A binder for the DUF4878 domain-containing protein from Chryseolinea faces a site of mixed chemistry. Aromatic and aliphatic side chains lie among acids and lysines, so the binder must cover nonpolar surface without leaving nearby charges short of partners. The structures here are predictions, and every judgement about binding is drawn from them without measurement.

Target sequence: MRYFLQILTITTAFILFSCGSDSPEGTVKQFLKNIDNFEHDKAEACITENYRESLDNVKKASAGWSESKKETYKKVAKPYNILLKEKTDSTASVFVGLDTDGGMPMRTMFLLKKRNGRWLIDKSEEQF

Starting binder, 63 residues: SKLKEVGRELFFYALDNPELIELINVALDGDSPDALEKIKEILSKASEKAKEMYEKVKEVVNQ

Here is the predicted structure of the unmutated complex.
């Protein structure tokens, strides 16, 4: 039991290093890519523990989806508009919008923290 | 196919609005024969908090 927990901790650290971006906007881009490919373990490497509940909600939304439904989701996907808004040595904010032609665009501000030299998503806020 | 696009646009709102999950799923199945009736039923139960998002869905459904 103890060695299983130690092995899991080491594996989690490798996942965190594999969400590899030196920039806040790069982390957000990788997070969204991982979500859109239903690679939730990789998406978890892009976030802090404070954002885990939010990731869990997305996991619930797609839980039990057939391959056909996942393909529908990918087929209607649109390019993200990703823009760095603010950055300090330890915090950042990144805006994301869907590039639509007048529909109901997604608009989200991601708030990030720098931990151990890596940018991680800590919060998000909808921007209607 | 517009209903499916709305479902895709709403998906990331599930990050902080888990009450939208059912609506998102029905919208993504938008070619289903009973999708519009299911959406109307979901909208009749909509909370005040999500009302603004549901009004946007109504606009698409009624076009």
């Amino acid at each position: 039991m103890r060695y299983f927990l130690q092995i899991l901790t080491i594996t989690t650290a490798f996942i965190l290093f594999s969400c590899g971006s030196d920039s806040p906007e790069g982390t957000v881009k990788q997070f969204l890519k991982n979500i859109d490919n239903f690679e939730h373990d990789k998406a978890e490497a892009c976030i802090t523990e404070n954002y885990r509940e939010s990731l869990d909600n997305v996991k619930k939304a797609s839980a039990g989806w057939s391959e056909s439904k996942k393909e529908t989701y990918k087929k209607v996907a649109k390019p993200y508009n990703i823009l760095l808004k603010e950055k300090t040595d330890s915090t950042a904010s990144v805006f994301v919008g869907l590039d639509t032609d007048g529909g109901m665009p997604m608009r989200t501000m991601f708030l990030l923290k720098k931990r151990n030299g890596r940018w991680l998503i800590d919060k998000s806020e909808e921007q209607f | 196919s517009k209903l499916k696009e709305v479902g895709r646009e709403l998906f990331f709102y599930a990050l902080d609005n888990p009450e939208l999950i059912e609506l998102i799923n029905v919208a993504l199945d938008g070619d289903s024969p009973d999708a519009l009736e299911k959406i109307k039923e979901i909208l009749s139960k909509a909370s005040e908090k999500a009302k603004e998002m549901y009004e946007k869905v109504k606009e698409v459904v009624n076009q």

Every mutation is made in the binder, and each variant is compared with the parent sequence, the best design up to that point.

## Position 25

With leucine in place of Asn25, the modelled interface deteriorates. Asn25, in the binder's second helix, hydrogen-bonds to the target's Trp65, Lys69 and Ala61 backbone. Leucine's side chain cannot make such bonds, a likely cost, although the variant has no reliable docking to inspect.

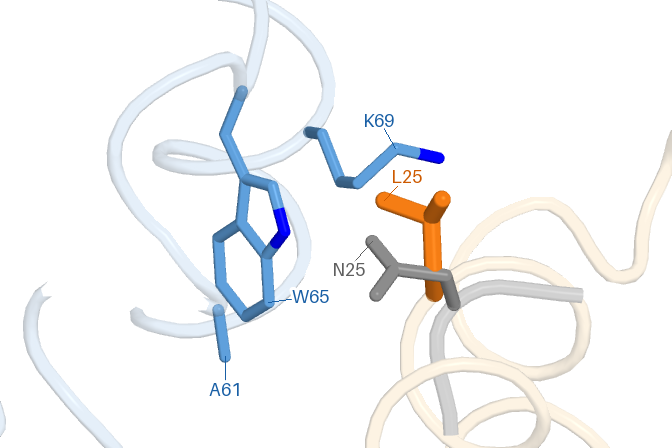
Leucine in place of Asn25 near the target's Ala61, Trp65 and Lys69, with the old side chain gray, the new one orange and target residues blue. In every panel, a dashed line is a polar contact in that particular model; the text goes by what most predictions agree on, which may be fewer bonds.

## Positions 10 and 21

Valine in place of both Leu10 and Ile21 makes the modelled interface deteriorate. Position 10 goes from no consistent contact to grazing the target's Met104. In the second helix, Ile21 rests on the target's Lys60 and Ala61, whereas the shorter valine reaches only Ala61. That lost reach may matter, but the mutations cannot be judged separately.

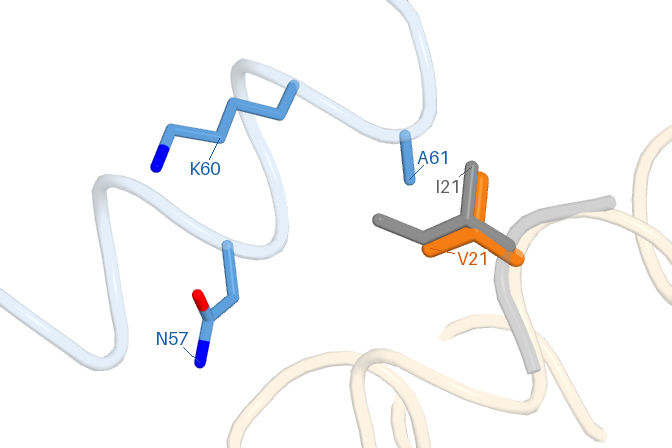
Valine in place of Ile21, beside the target's Asn57, Lys60 and Ala61.

## Position 28

Asparagine in place of Leu28 causes a sharp deterioration of the modelled interface. Leu28 lies against the target's Trp65, and a polar amide is probably a poor cover for that ring. The variant finds no dependable binding position.

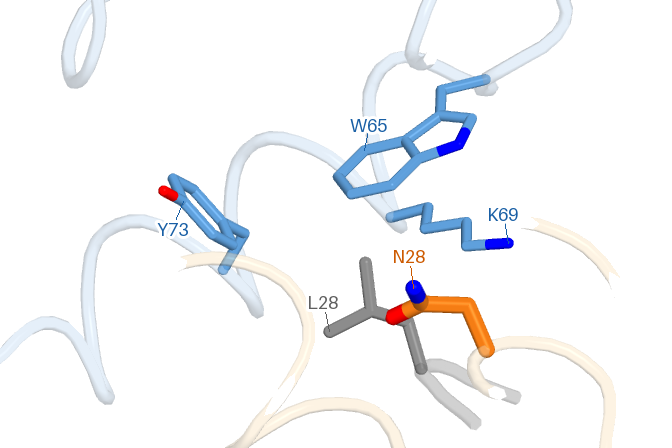
Asparagine in place of Leu28, with the target's Trp65, Lys69 and Tyr73.

## Position 53

With isoleucine in place of Met53, the modelled interface improves, and the mutation is carried forward. Both residues meet the target's Phe128 from the binder's fourth helix, though the stiffer, branched isoleucine may fit the ring more steadily. Elsewhere, the binder's Leu28 gains the target's Lys69, while its Lys56 leaves the target's Met104.

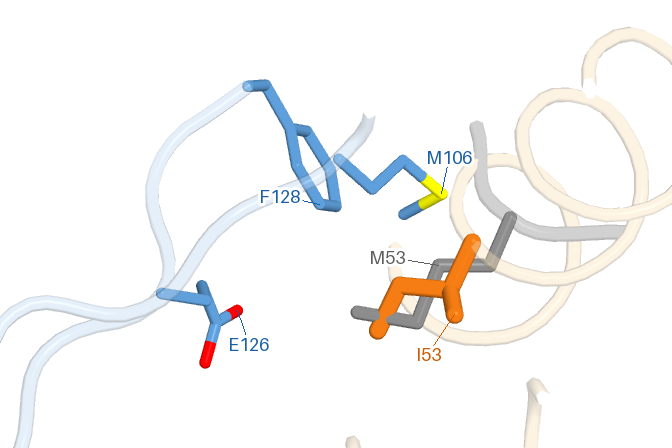
Isoleucine in place of Met53, near the target's Met106, Glu126 and Phe128.

## Positions 16 and 49

Methionine in place of Asp16 and arginine in place of Lys49 improve the modelled interface, and both join the parent sequence. Asp16 hydrogen-bonds to the target's Ser54 and Ser124 but sits close to the like-charged Glu126. Methionine touches these only lightly, giving up the bonds while presumably relieving repulsion. Arg49 keeps lysine's salt bridge to the target's Glu126 and adds packing against Phe128. Either mutation could account for the gain.

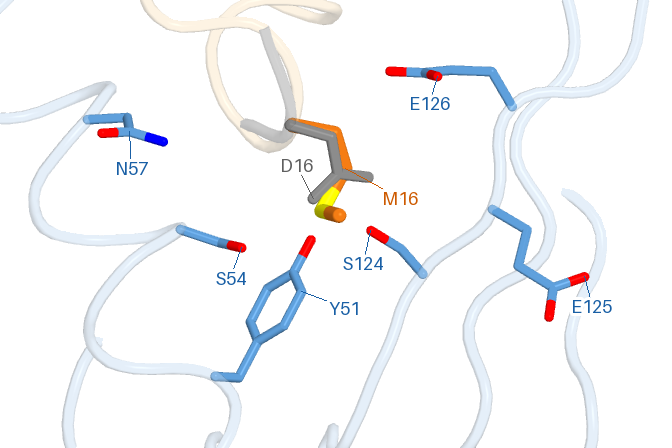
Methionine in place of Asp16, among the target's Tyr51, Ser54, Asn57, Ser124, Glu125 and Glu126.

## Position 18

When tyrosine stands in place of Pro18, the modelled interface deteriorates severely. Pro18 begins the second helix and leans on the target's Asn57. Tyrosine may crowd this spot or loosen the backbone, but no convincing complex emerges to distinguish these explanations.

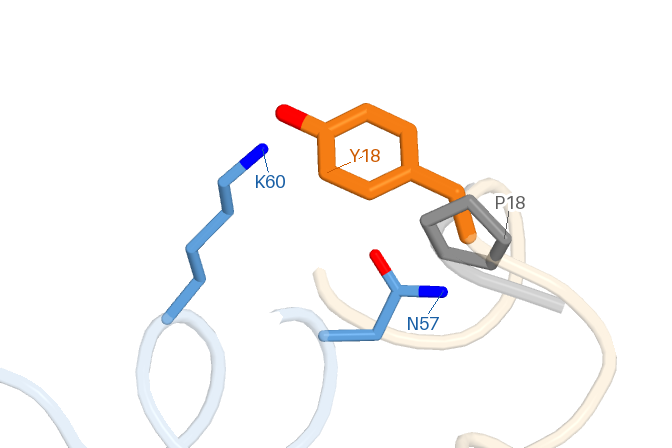
Tyrosine in place of Pro18, beside the target's Asn57 and Lys60.

## Positions 8 and 56

Lysine in place of Arg8, with phenylalanine in place of Lys56, brings a large deterioration in the modelled interface. From the first helix, Arg8 forms a salt bridge with the target's Asp36, hydrogen-bonds to Tyr80 and lies along Tyr73, Val76 and Ala77. Lysine retains the bridge and packing but bonds to Tyr73 instead. Phe56 keeps the target's Phe128 and trades Met106 for Arg107. These modest shifts do not readily explain so large a loss.

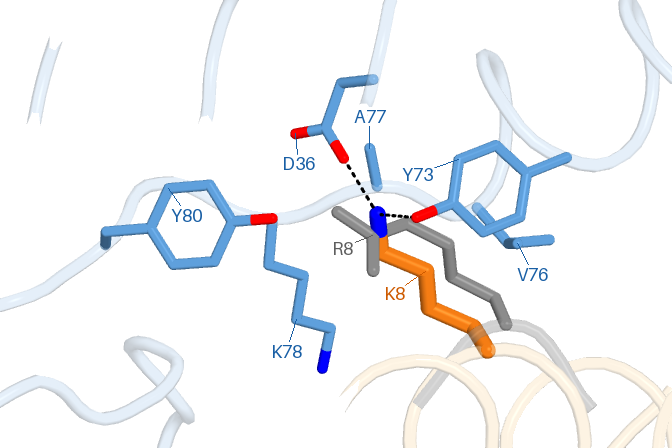
Lysine in place of Arg8, with the target's Asp36, Tyr73, Val76, Ala77, Lys78 and Tyr80.

## Positions 8 and 56 again

Asparagine in place of Arg8 and glutamate in place of Lys56 also make the modelled interface deteriorate greatly. Neutral Asn8 offers the target's Asp36 only a hydrogen bond, and Glu56 loses lysine's contacts with the target's Met106 and Phe128. Both the missing charge pair and the missing packing could contribute.

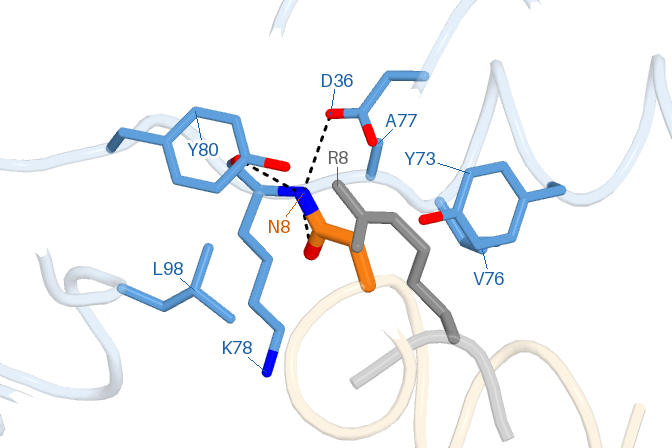
Asparagine in place of Arg8, with the target's Asp36, Tyr73, Val76, Ala77, Lys78, Tyr80 and Leu98.

## Position 53 revisited

The mutation is methionine in place of Ile53, and the modelled interface deteriorates. Methionine reaches the target's Glu126 as well as Phe128, so touching more residues is no guarantee of benefit. The result agrees with the earlier comparison of these two side chains.

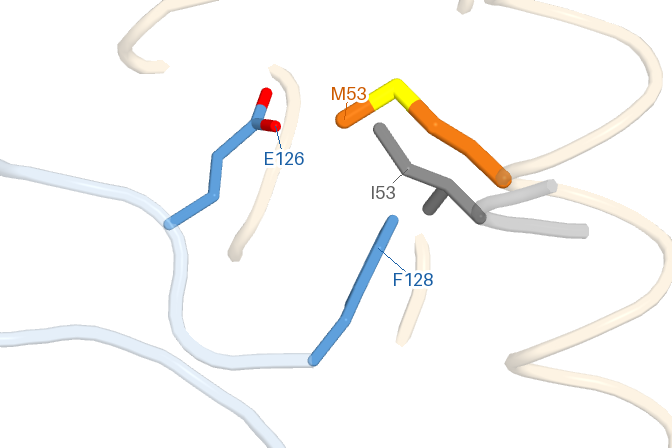
Methionine in place of Ile53, beside the target's Glu126 and Phe128.

## Position 12

Tyrosine in place of Phe12 improves the modelled interface and enters the parent sequence. In the first helix, Phe12 contacts the target's Leu32, Tyr80, Val96, Thr108 and Phe110. Tyrosine keeps Leu32, shifts toward Ile35 and Arg107, and hydrogen-bonds to Asp36. A ring bearing a hydroxyl plausibly suits this boundary between nonpolar and acidic surface. The binder's Arg8 also exchanges its bond to the target's Tyr80 for one to the Tyr73 backbone, and its Glu5 pairs with the target's Lys78.

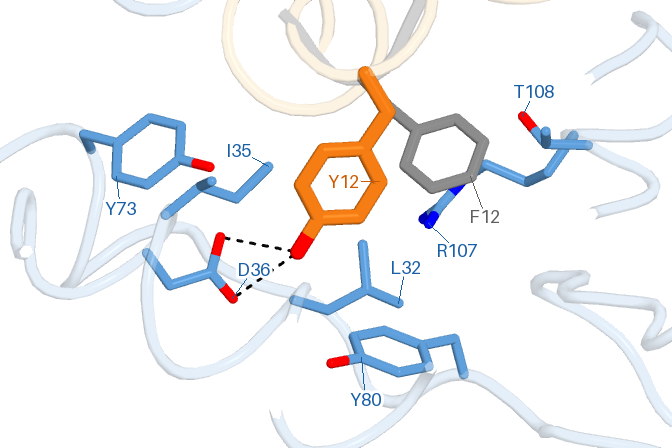
Tyrosine in place of Phe12, among the target's Leu32, Ile35, Asp36, Tyr73, Tyr80, Arg107 and Thr108.

## Position 15

With asparagine in place of Leu15, the modelled interface deteriorates drastically. Leu15 nestles among the target's Phe31, Tyr51, Ser54, Val58 and Phe110. Burying an amide in this mostly hydrophobic pocket would shed water with little compensation, which may be why the binder has no trustworthy placement.

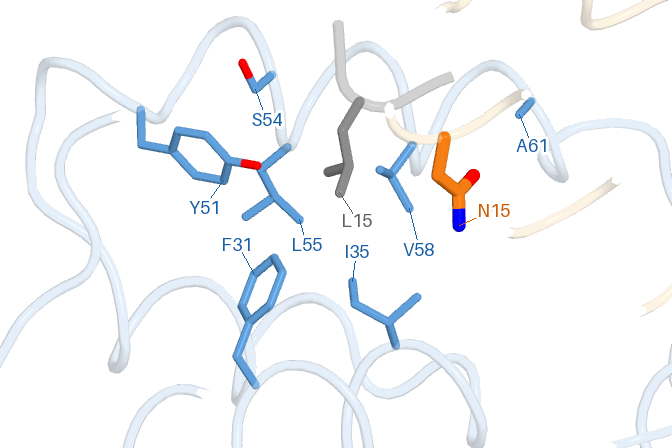
Asparagine in place of Leu15, with the target's Phe31, Ile35, Tyr51, Ser54, Leu55, Val58 and Ala61.

## Another residue at 53

Serine in place of Ile53 leads the modelled interface to deteriorate. Serine merely brushes the target's Phe128 and Glu126, and the binder's Asn17 loses its hydrogen bond to that glutamate. New contacts from the binder's Met16 do not compensate. The ring appears to need a substantial nonpolar neighbour.

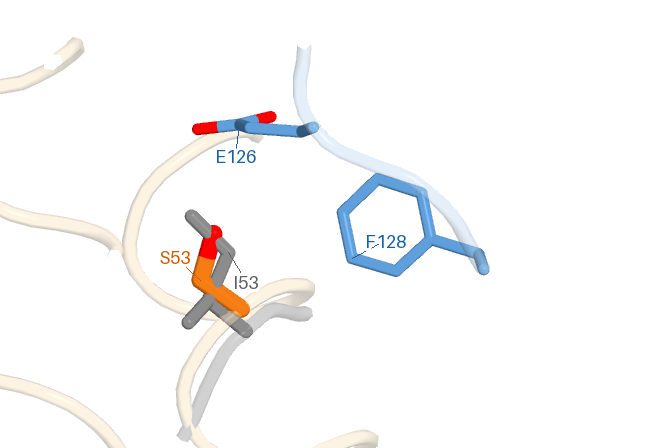
Serine in place of Ile53, beside the target's Glu126 and Phe128.

## Positions 12 and 49

With phenylalanine in place of Tyr12 and lysine in place of Arg49, the modelled interface deteriorates markedly. Phe12 returns to its former contacts without the bond to the target's Asp36, and Lys49 keeps its salt bridge but leaves the target's Phe128. The loss exceeds the earlier gain from tyrosine alone, suggesting that Arg49 also contributes.

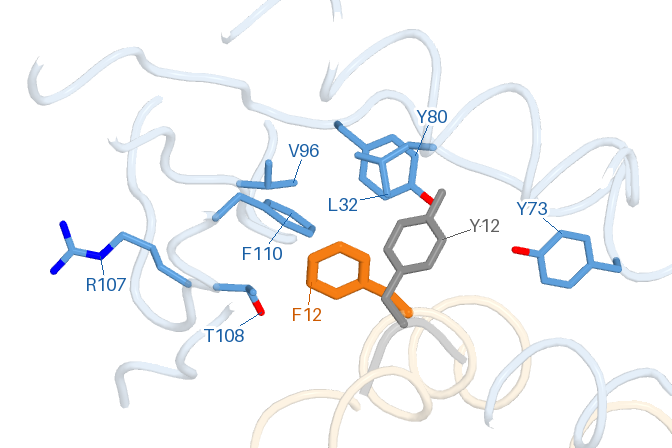
Phenylalanine in place of Tyr12, among the target's Leu32, Tyr73, Tyr80, Val96, Arg107, Thr108 and Phe110.

## Positions 8 and 25

Histidine in place of Arg8 and isoleucine in place of Asn25 produce a steep deterioration of the modelled interface, leaving the docking uncertain. Short and usually neutral, histidine is unlikely to preserve the salt bridge to the target's Asp36. Isoleucine cannot supply asparagine's side-chain bonds around the target's Trp65. Their individual costs are unknown.

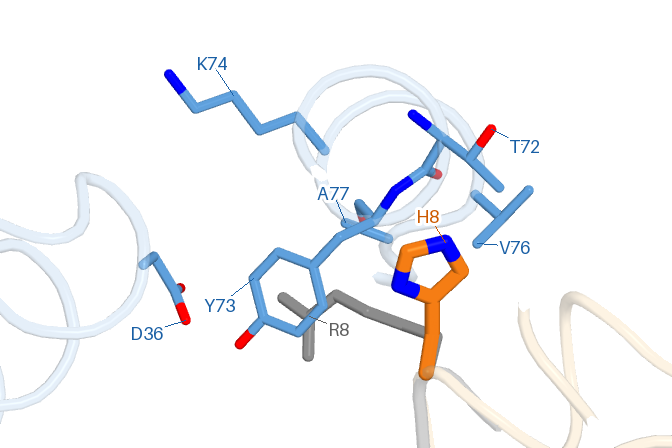
Histidine in place of Arg8, laid onto the parent's pose near the target's Asp36, Thr72, Tyr73, Lys74, Val76 and Ala77.

## Positions 16 and 28

Given glutamine in place of Met16 and valine in place of Leu28, the modelled interface deteriorates. Met16 rests on the target's Glu126, and glutamine keeps that contact while adding hydrogen bonds to Ser54 and Ser124. Val28 retains the target's Trp65 and Lys69 but falls short of Tyr73, and the binder's Asn25 loses its bond to Lys69. The thinner packing may outweigh the new bonds, though neither mutation is tested alone.

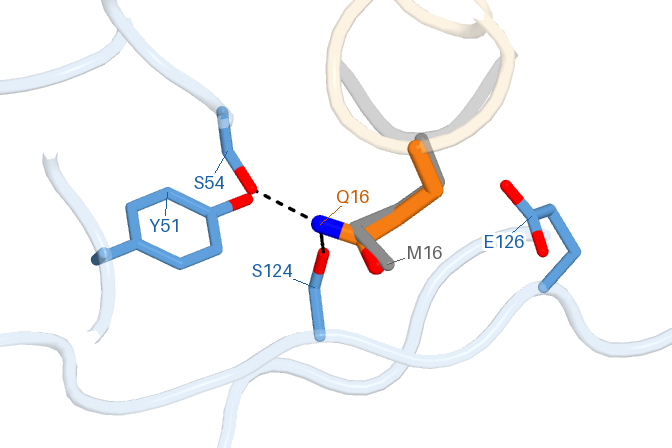
Glutamine in place of Met16, with the target's Tyr51, Ser54, Ser124 and Glu126.

## Position 11

Under leucine in place of Phe11, the modelled interface deteriorates. From the first helix, Phe11 spans the target's Val58, Ala61, Ser62, Trp65 and Tyr73. Leucine misses Ala61 and Ser62, and the binder's Asn25 loses its bonds to the target's Ala61 and Lys69. This pocket seems to favor the breadth of an aromatic ring.

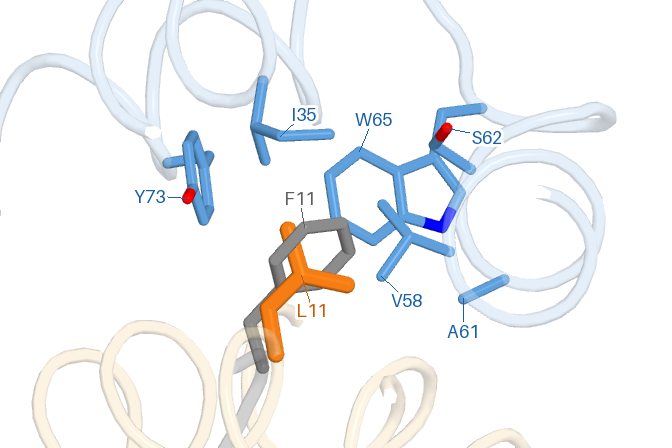
Leucine in place of Phe11, among the target's Ile35, Val58, Ala61, Ser62, Trp65 and Tyr73.

## What the target asks of a binder

The best design carries Tyr12, Met16, Arg49 and Ile53, and its confidently modelled interface is far better than that of the start.

Final binder: SKLKEVGRELFYYALMNPELIELINVALDGDSPDALEKIKEILSKASERAKEIYEKVKEVVNQ

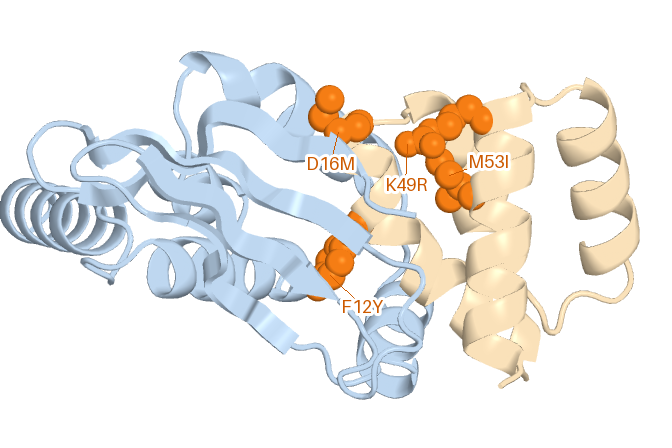
The final complex, with the target pale blue, the binder pale orange and side chains that differ from the start as orange spheres.

The predictions favor a first helix that fills hydrophobic pockets with Phe11 and Leu15, and meets the target's Asp36 with Tyr12 and Arg8, although arginine is only ever replaced alongside another mutation. In the second helix they favor compact Pro18, hydrogen-bonding Asn25, and nonpolar Leu28 against the target's Trp65. Around the target's Glu126 and Phe128, they favor branched, nonpolar Ile53 and, less certainly, positive Arg49 and uncharged Met16.

They disfavor polar residues at binder positions 15, 28 and 53, a smaller side chain at 11, a bulky ring at 18, and hydrocarbon at 25. An acid facing the target's Glu126 is probably also best avoided.